# Side-chain changes in a minibinder against signal peptidase I

The target was signal peptidase I from Eubacteriales, an enzyme that removes signal peptides from exported proteins. The sequence used may represent a single domain.

Target sequence: MNTSIAEYLKENGRITYSNVGVSMMPLLRQGKDLFTIEKNDGTRYKRGDVVLFARGKDKYVLHRIIKVLPDEYVILGDNCVNPERGIKDSDIHGKMISFVRNGKEHSIREKRYRFYTAFILFTNPVRVFFKKIRSRIKRLLKKILKRK

Starting minibinder, 85 residues: PTDEEIEAMLGRFADFVAKTILPEAEGLDDPVSAELFQNGKNYLRLYARMLKAGPRMKKLYMQALVMDTMDITKLYEEFKALQAQ

Backbone model:
């Protein structure tokens, strides 16, 4: 999988893929939305870029860079609570340049997307805090009510 | 291969997903089976969207479905290998 994606990007420059999972909600919905990845042009990625990187065999992850460090990135999905650290340029296949929602293609240069990105980056600490609290409350309620 | 030939292949694979893959993976709770079932359902949803899309968007859906076909095929092979143990 990862070798095939890397080879395809090297040969074609771009790949369009379907979104799997809920980690990039609300931006990308599972099984409904697509994204297009463009290979790196030799420059470092920036805070806010959404990137495709490998996680183990046959797994790829599409998440957002939330911090750029001298020789690594910190990456977090828009709907996730646990950042990934230590991600190197060599781990990243490319960055998202466009996506498809509700049958319409959108560029990452659109003002609505740029505002969404700024909003997510600004609110990440608060969002993560509330999601962790809600998750703890939900688990406690299940325990009390003996829910399945 | 022409776009029409690719679309026909995607349709045959969608049929295989619906009639074989989903029934075999349904109800199993190991990670590989669960992923296969979810990806199979996603495939069918995207295929239906491809059929409804205008010409430009249809090409994007076709590209994604070709990649999904390869991914699901590999996952199905893994699924079958685990069942043979």
């Amino acid at each position: 999988m990862n070798t095939s994606i890397a080879e395809y990007l090297k040969e074609n420059g771009r790949i369009t893929y379907s979104n799997v999972g809920v980690s990039m909600m609300p931006l990308l919905r599972q099984g409904k939305d697509l994204f297009t990845i463009e290979k790196n042009d030799g420059t470092r990625y920036k805070r806010g870029d959404v990137v495709l990187f490998a996680r183990g065999k046959d797994k790829y992850v599409l998440h957002r860079i939330i911090k750029v460090l001298p020789d690594e990135y910190v990456i977090l999905g828009d709907n996730c609570v646990n950042p990934e650290r230590g991600i190197k340029d060599s781990d990243i296949h490319g960055k998202m340049i466009s996506f498809v929602r509700n049958g319409k293609e959108h560029s990452i240069r659109e003002k609505r997307y740029r505002f969404y990105t700024a909003f997510i980056l600004f609110t990440n600490p608060v969002r993560v805090f509330f999601k962790k609290i809600r998750s703890r409350i939900k688990r406690l309620l299940k325990k009390i009510l003996k829910r399945k | 291969p022409t776009d029409e030939e690719i679309e026909a292949m995607l349709g045959r694979f969608a049929d295989f997903v619906a009639k074989t893959i989903l029934p075999e993976a349904e109800g199993l709770d190991d990670p590989v089976s669960a992923e296969l079932f979810q990806n199979g359902k996603n495939y069918l949803r995207l295929y239906a969207r491809m059929l409804k899309a205008g010409p430009r968007m249809k090409k994007l859906y076709m590209q994604a479905l070709v990649m999904d076909t390869m991914d699901i095929t590999k996952l199905y092979e893994e699924f079958k290998a685990l069942q043979a143990q």

The site consisted mainly of strands and loops. Helix 2 of the binder lay against the target loop containing Q30, G31 and K32, while helix 3 crossed the target strands bearing I15 to Y17, L34, V100 and E105. All structures were predicted, and all binding outcomes were scored from them rather than measured.

## M67F

The first design changed M67, on binder helix 3, which rested against target I15 and Y17. M67F was predicted to bind better than the start and was carried forward. The ring kept both contacts and reached target Y8, which also gained a hydrogen bond from binder Q63, although a salt bridge from binder E35 to target K59 was lost. Fuller coverage of this largely aromatic patch probably helped.

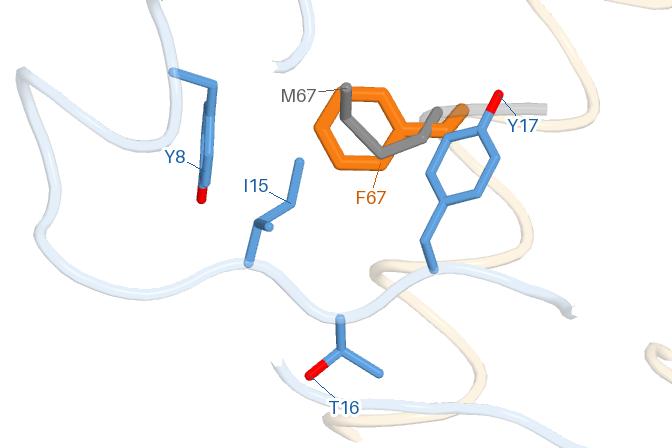
M67F is shown with the old side chain in gray, the new one in orange, and target Y8, I15, T16 and Y17 in blue. These views use one predicted model apiece and draw its polar contacts as dashes; the description keeps to bonds found in a majority of the models.

## R49V

On helix 2, binder R49 lay along target K32 and hydrogen-bonded to its backbone, close to the like charge of target R29. R49V was far inferior by the score to the best design so far. No reliable binding arrangement emerged, so valine's contacts could not be assessed. Arginine's reach may have been worth more than any relief of charge repulsion.

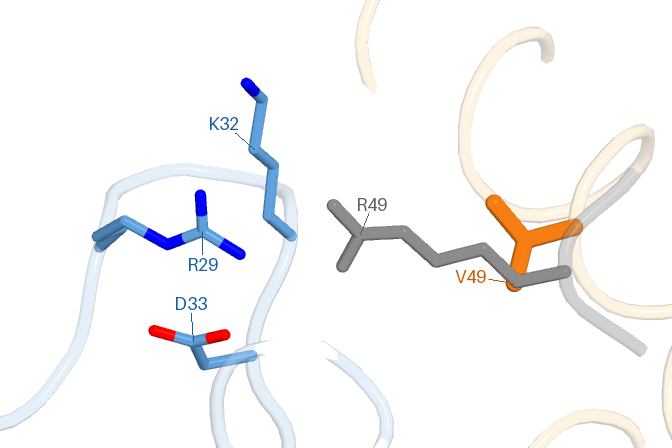
R49V is shown beside target R29, K32 and D33.

## M57I

Binder M57, early in helix 3, touched target V100 and E105. M57I was expected to enhance affinity and joined M67F in the best design so far. Isoleucine contacted only E105, while binder Y61 now met target V100. The compact, branched side chain may have let its neighbors settle more closely.

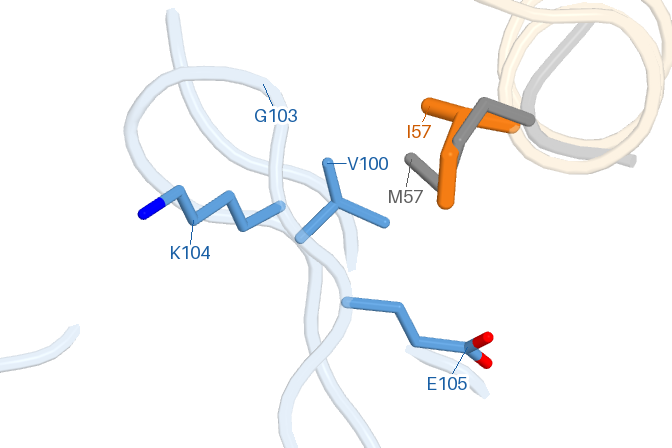
M57I appears with target V100, G103, K104 and E105.

## L46I

Binder L46, on helix 2, sat against target loop residues G31 and K32. The L46I design was predicted to bind worse, and leucine was retained. Isoleucine added a contact with target L34, but binder R49 lost its hydrogen bond to the target K32 backbone. Branching near the main chain possibly disturbed the fit between helix and loop.

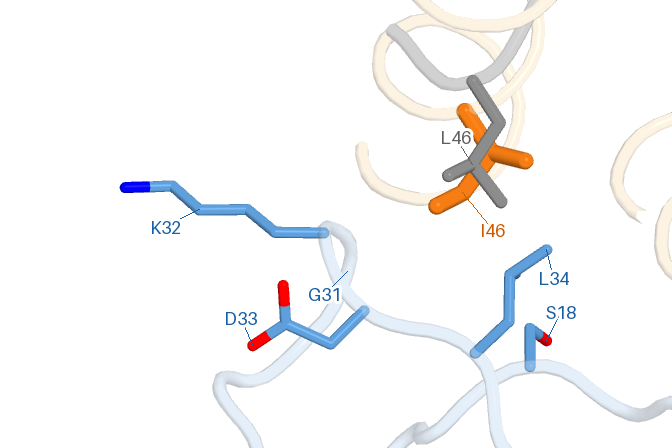
L46I is drawn with target S18 and G31 to L34.

## F67Q

The ring of binder F67 spanned target Y8, I15 and Y17. F67Q was inferior by the score and was set aside. Glutamine retained only Y17, and a new salt bridge between binder K74 and target D58 did not make up the difference. A polar amide was probably a poorer match for this hydrophobic surface.

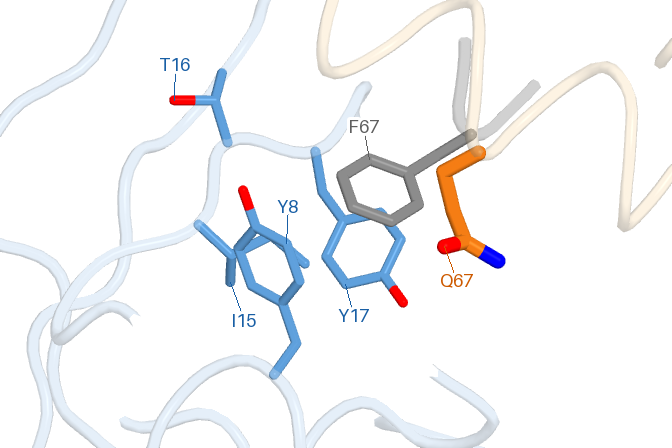
F67Q is shown near target Y8, I15, T16 and Y17.

## F67I

Another design placed isoleucine where binder F67 met target Y8, I15 and Y17. This change was expected to reduce affinity sharply, so phenylalanine stayed. Isoleucine touched I15 and Y17 but missed Y8, which also lost its hydrogen bond from binder Q63. Hydrophobicity alone appeared insufficient, perhaps because a short, β-branched side chain lacked the necessary reach and shape.

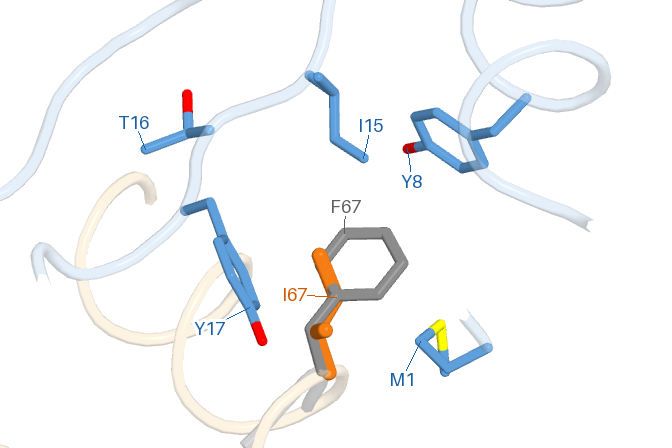
F67I appears among target M1, Y8, I15, T16 and Y17.

## D68H

Binder D68, on helix 3, formed a hydrogen bond with target S18. D68H was far superior by the score and was carried forward with M67F and M57I. Histidine hydrogen-bonded to both target Y17 and S18 and leaned against Y17. On helix 2, binder N42 and R45 gained hydrogen bonds to target Q30, while binder R45 and R49 lost theirs to the backbone of target G31 and K32. A ring able both to pack and to hydrogen-bond probably suited this partly polar spot.

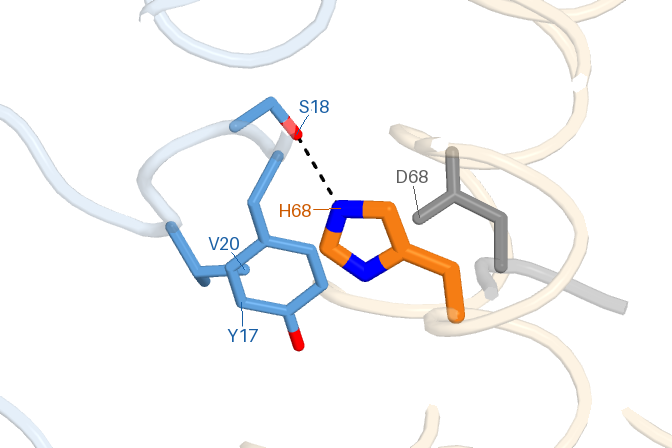
D68H is shown with target Y17, S18 and V20.

## L60K

Binder L60, on helix 3, rested on target T16. With L60K, the design was predicted to bind worse than the best design so far. Lysine kept the T16 contact and formed a salt bridge with target E105, while binder R45 lost its packing against target K32. The new ion pair may not have repaid the cost of replacing a nonpolar group with a charge at the interface.

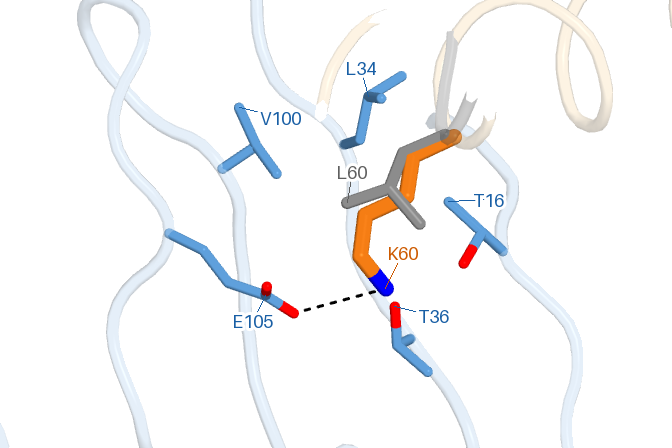
L60K is drawn beside target T16, L34, T36, V100 and E105.

## L46Q

This design replaced binder L46, still in contact with target G31 and K32, with glutamine. A large reduction in affinity was expected, and the change was dropped. Glutamine hydrogen-bonded to target S18 and kept G31 but left K32, and binder N42 lost its hydrogen bond to target Q30. Together with L46I, this suggested that both the shape and the nonpolar character of leucine mattered.

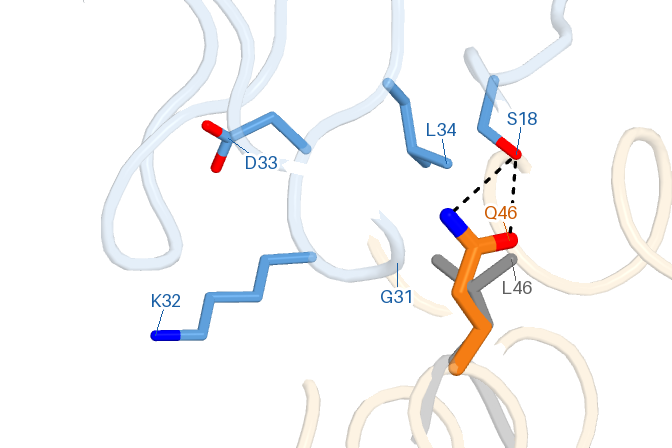
L46Q appears with target S18 and G31 to L34.

## N42W

On helix 2, binder N42 hydrogen-bonded to target Q30 and nestled against Q30 and G31. N42W was predicted to bind far worse and was not kept. Tryptophan extended to target V20 but gave up the hydrogen bond, and binder R45 and L46 no longer packed against target G31. The bulky ring probably crowded its neighbors away from the loop.

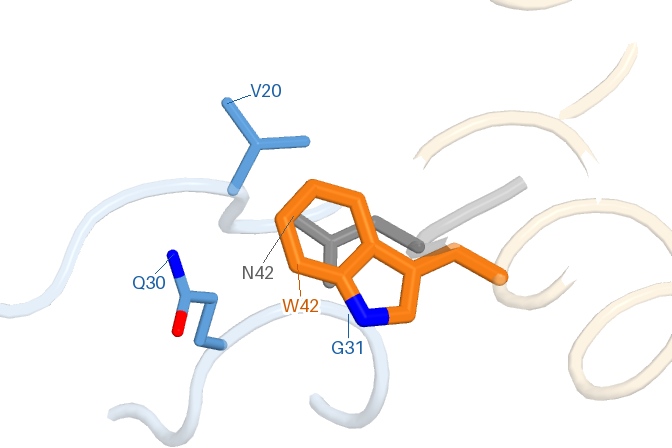
N42W is shown next to target V20, Q30 and G31.

## A64H

The methyl group of binder A64, on helix 3, touched target Y17. By the score, A64H was far inferior, so alanine remained. Histidine contacted target Y17, S18 and L34 and hydrogen-bonded to the S18 backbone. Binder N42 and R45, however, lost their hydrogen bonds to target Q30, as others formed farther along the loop. The added bulk may have shifted the binder into a less favorable position.

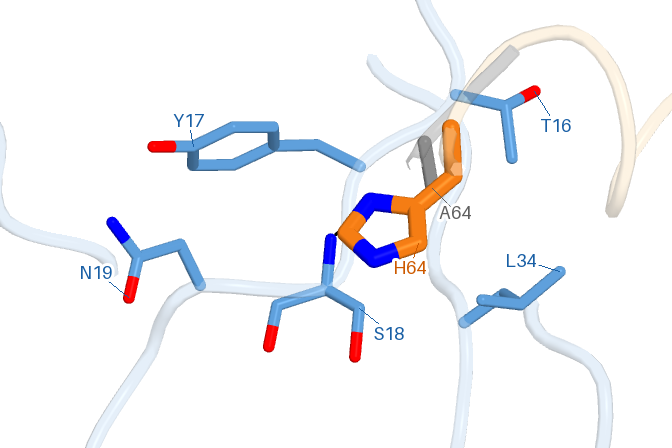
A64H is drawn with target T16 to N19 and L34.

## Q63L

Binder Q63, on helix 3, lay against target T16 and hydrogen-bonded to its backbone and to target Y8. Q63L was expected to reduce affinity and was discarded. Leucine made nonpolar contacts with target Y8, I15 and T16, but its side chain could form neither hydrogen bond, which likely accounted for the decline.

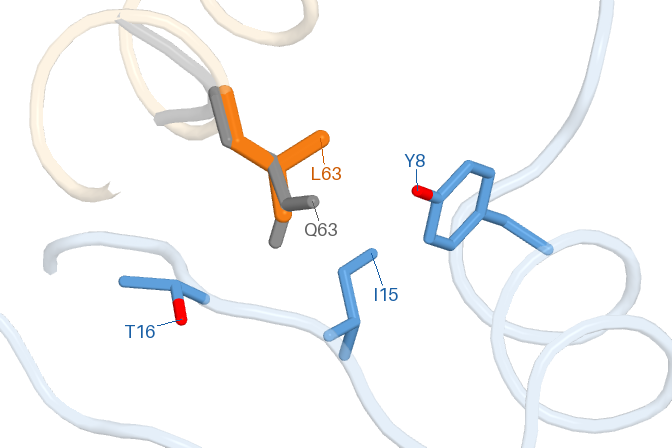
Q63L appears beside target Y8, I15 and T16.

## H68F

Binder H68 shared hydrogen bonds with target Y17 and S18 and also packed against Y17. The H68F design was predicted to bind much worse, leaving histidine in place. Phenylalanine only grazed Y17, and the hydrogen bond from binder N42 to target Q30 disappeared. The advantage of histidine therefore seemed to depend on its polar nitrogens as well as its ring.

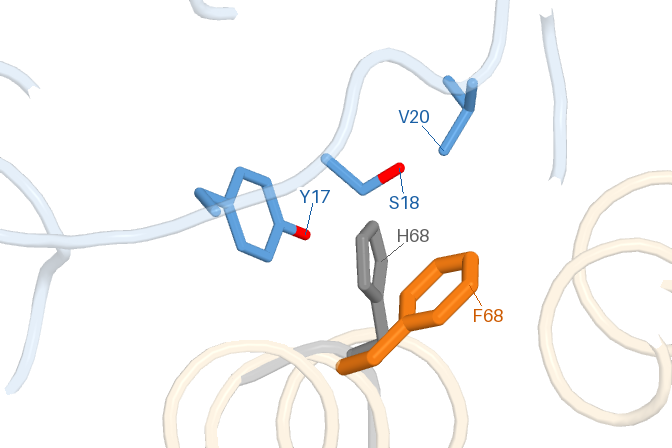
H68F is shown near target Y17, S18 and V20.

## F67M

In the best design so far, binder F67 contacted target I5, Y8, I15 and Y17. Restoring methionine left the score essentially unchanged, and phenylalanine was retained. Methionine now reached all of the same residues, unlike in the starting design, while binder Q63 exchanged its earlier hydrogen bonds for one to the target T16 side chain. The benefit of phenylalanine apparently depended on the surrounding sequence, which by now included I57 and H68.

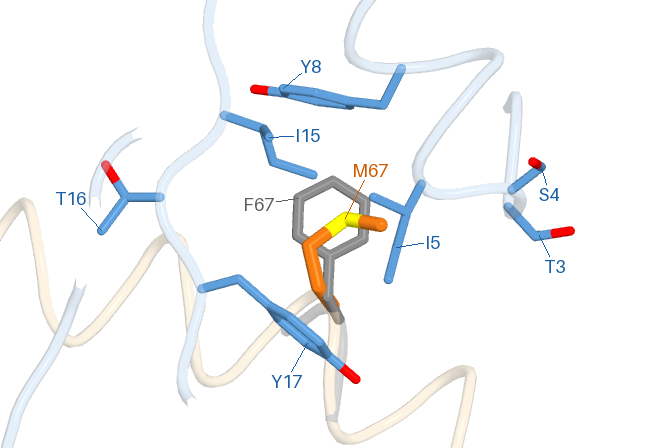
F67M is drawn with target residues including I5, Y8, I15 and Y17.

## D71V

Farther along helix 3, binder D71 hydrogen-bonded to target Y17. D71V was predicted to bind about equally well and was not adopted. Valine made only glancing contact with Y17, and binder Q38 picked up a contact with target V20. The aspartate's hydrogen bond seemed dispensable, possibly because binder H68 also engaged that tyrosine.

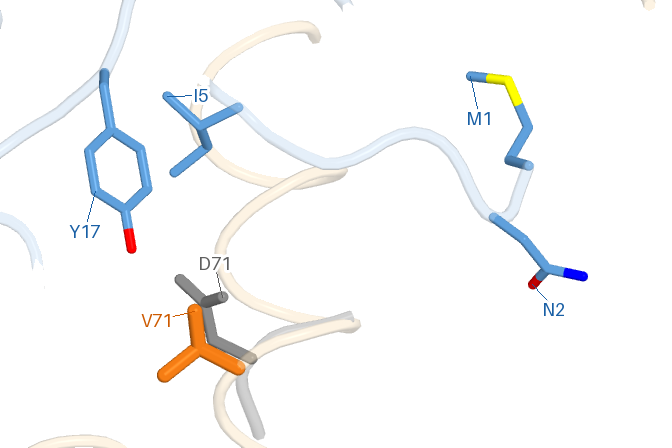
D71V appears with target M1, N2, I5 and Y17.

## L60S

Serine was next placed at binder position 60, where leucine abutted target T16. L60S was expected to reduce affinity greatly and was rejected. Serine scarcely reached target T16 or L34, and hydrogen bonds from binder N42 to target Q30 and from binder Y61 to the target K32 backbone were lost. Along with L60K, this pointed to a need for nonpolar bulk, which lysine's long chain could partly supply and serine could not.

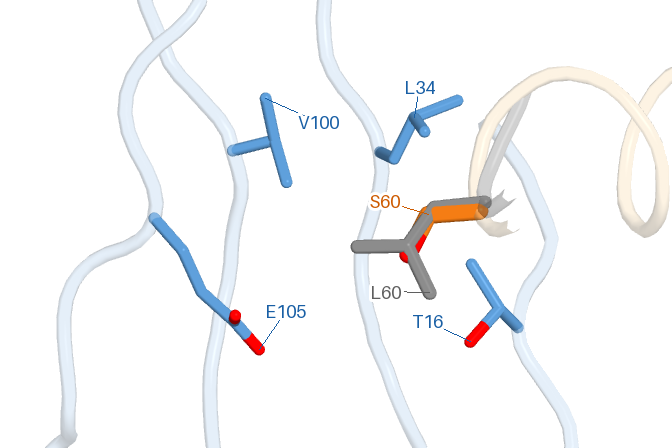
L60S is shown among target T16, L34, V100 and E105.

## I57L

Binder I57 lay against target V100 and E105. Its isomer leucine gave a design that was inferior by the score, so isoleucine stayed. Leucine kept V100 but traded E105 for target G103, and binder R45 lost contacts with target Q30 and K32. Isoleucine's shape appeared to be preferred, although the contacts did not fully explain why, since methionine had also touched V100 and E105.

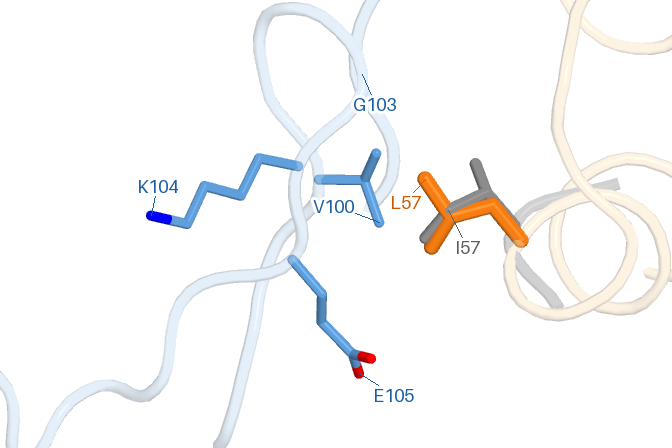
I57L is drawn beside target V100, G103, K104 and E105.

## M57I, M67F and D68H combined

The best design overall carried M57I, M67F and D68H, all on helix 3. It was predicted to bind far better than the start, and its interface was modelled with confidence.

Final sequence: PTDEEIEAMLGRFADFVAKTILPEAEGLDDPVSAELFQNGKNYLRLYARMLKAGPRIKKLYMQALVFHTMDITKLYEEFKALQAQ

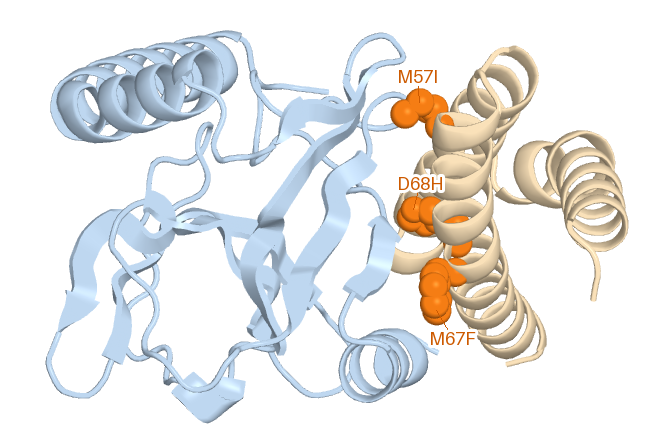
The final complex is shown with the target in pale blue, the binder in pale orange, and the side chains changed by M57I, M67F and D68H as orange spheres.

## What the predictions favored

On binder helix 3, the predictions favored histidine at 68, packing on target Y17 and hydrogen-bonding to Y17 and S18, and glutamine at 63, bridging target Y8 and the T16 backbone. Binder position 67 called for a hydrophobic side chain long enough to reach target Y8, either phenylalanine or, in the final background, methionine. Leucine at 60 over target T16, isoleucine at 57 by target V100 and E105, and a small alanine at 64 completed this face, whereas binder position 71 tolerated the loss of its hydrogen bond.

On binder helix 2, they favored a close fit to the target loop from Q30 to K32: a compact hydrogen-bonding asparagine at 42, leucine at 46 and a long arginine at 49, despite the positive charges nearby. Binder R45, R56 and Y61 also made contacts but were never varied.

The changes to avoid in the binder, according to the predictions, were large rings at 42 or 64, polar or charged replacements at 46, 60 or 67, β-branched residues at 46, 49 or 67, and nonpolar replacements at 63 or 68. An added contact or salt bridge often failed to help when established interactions were lost with it.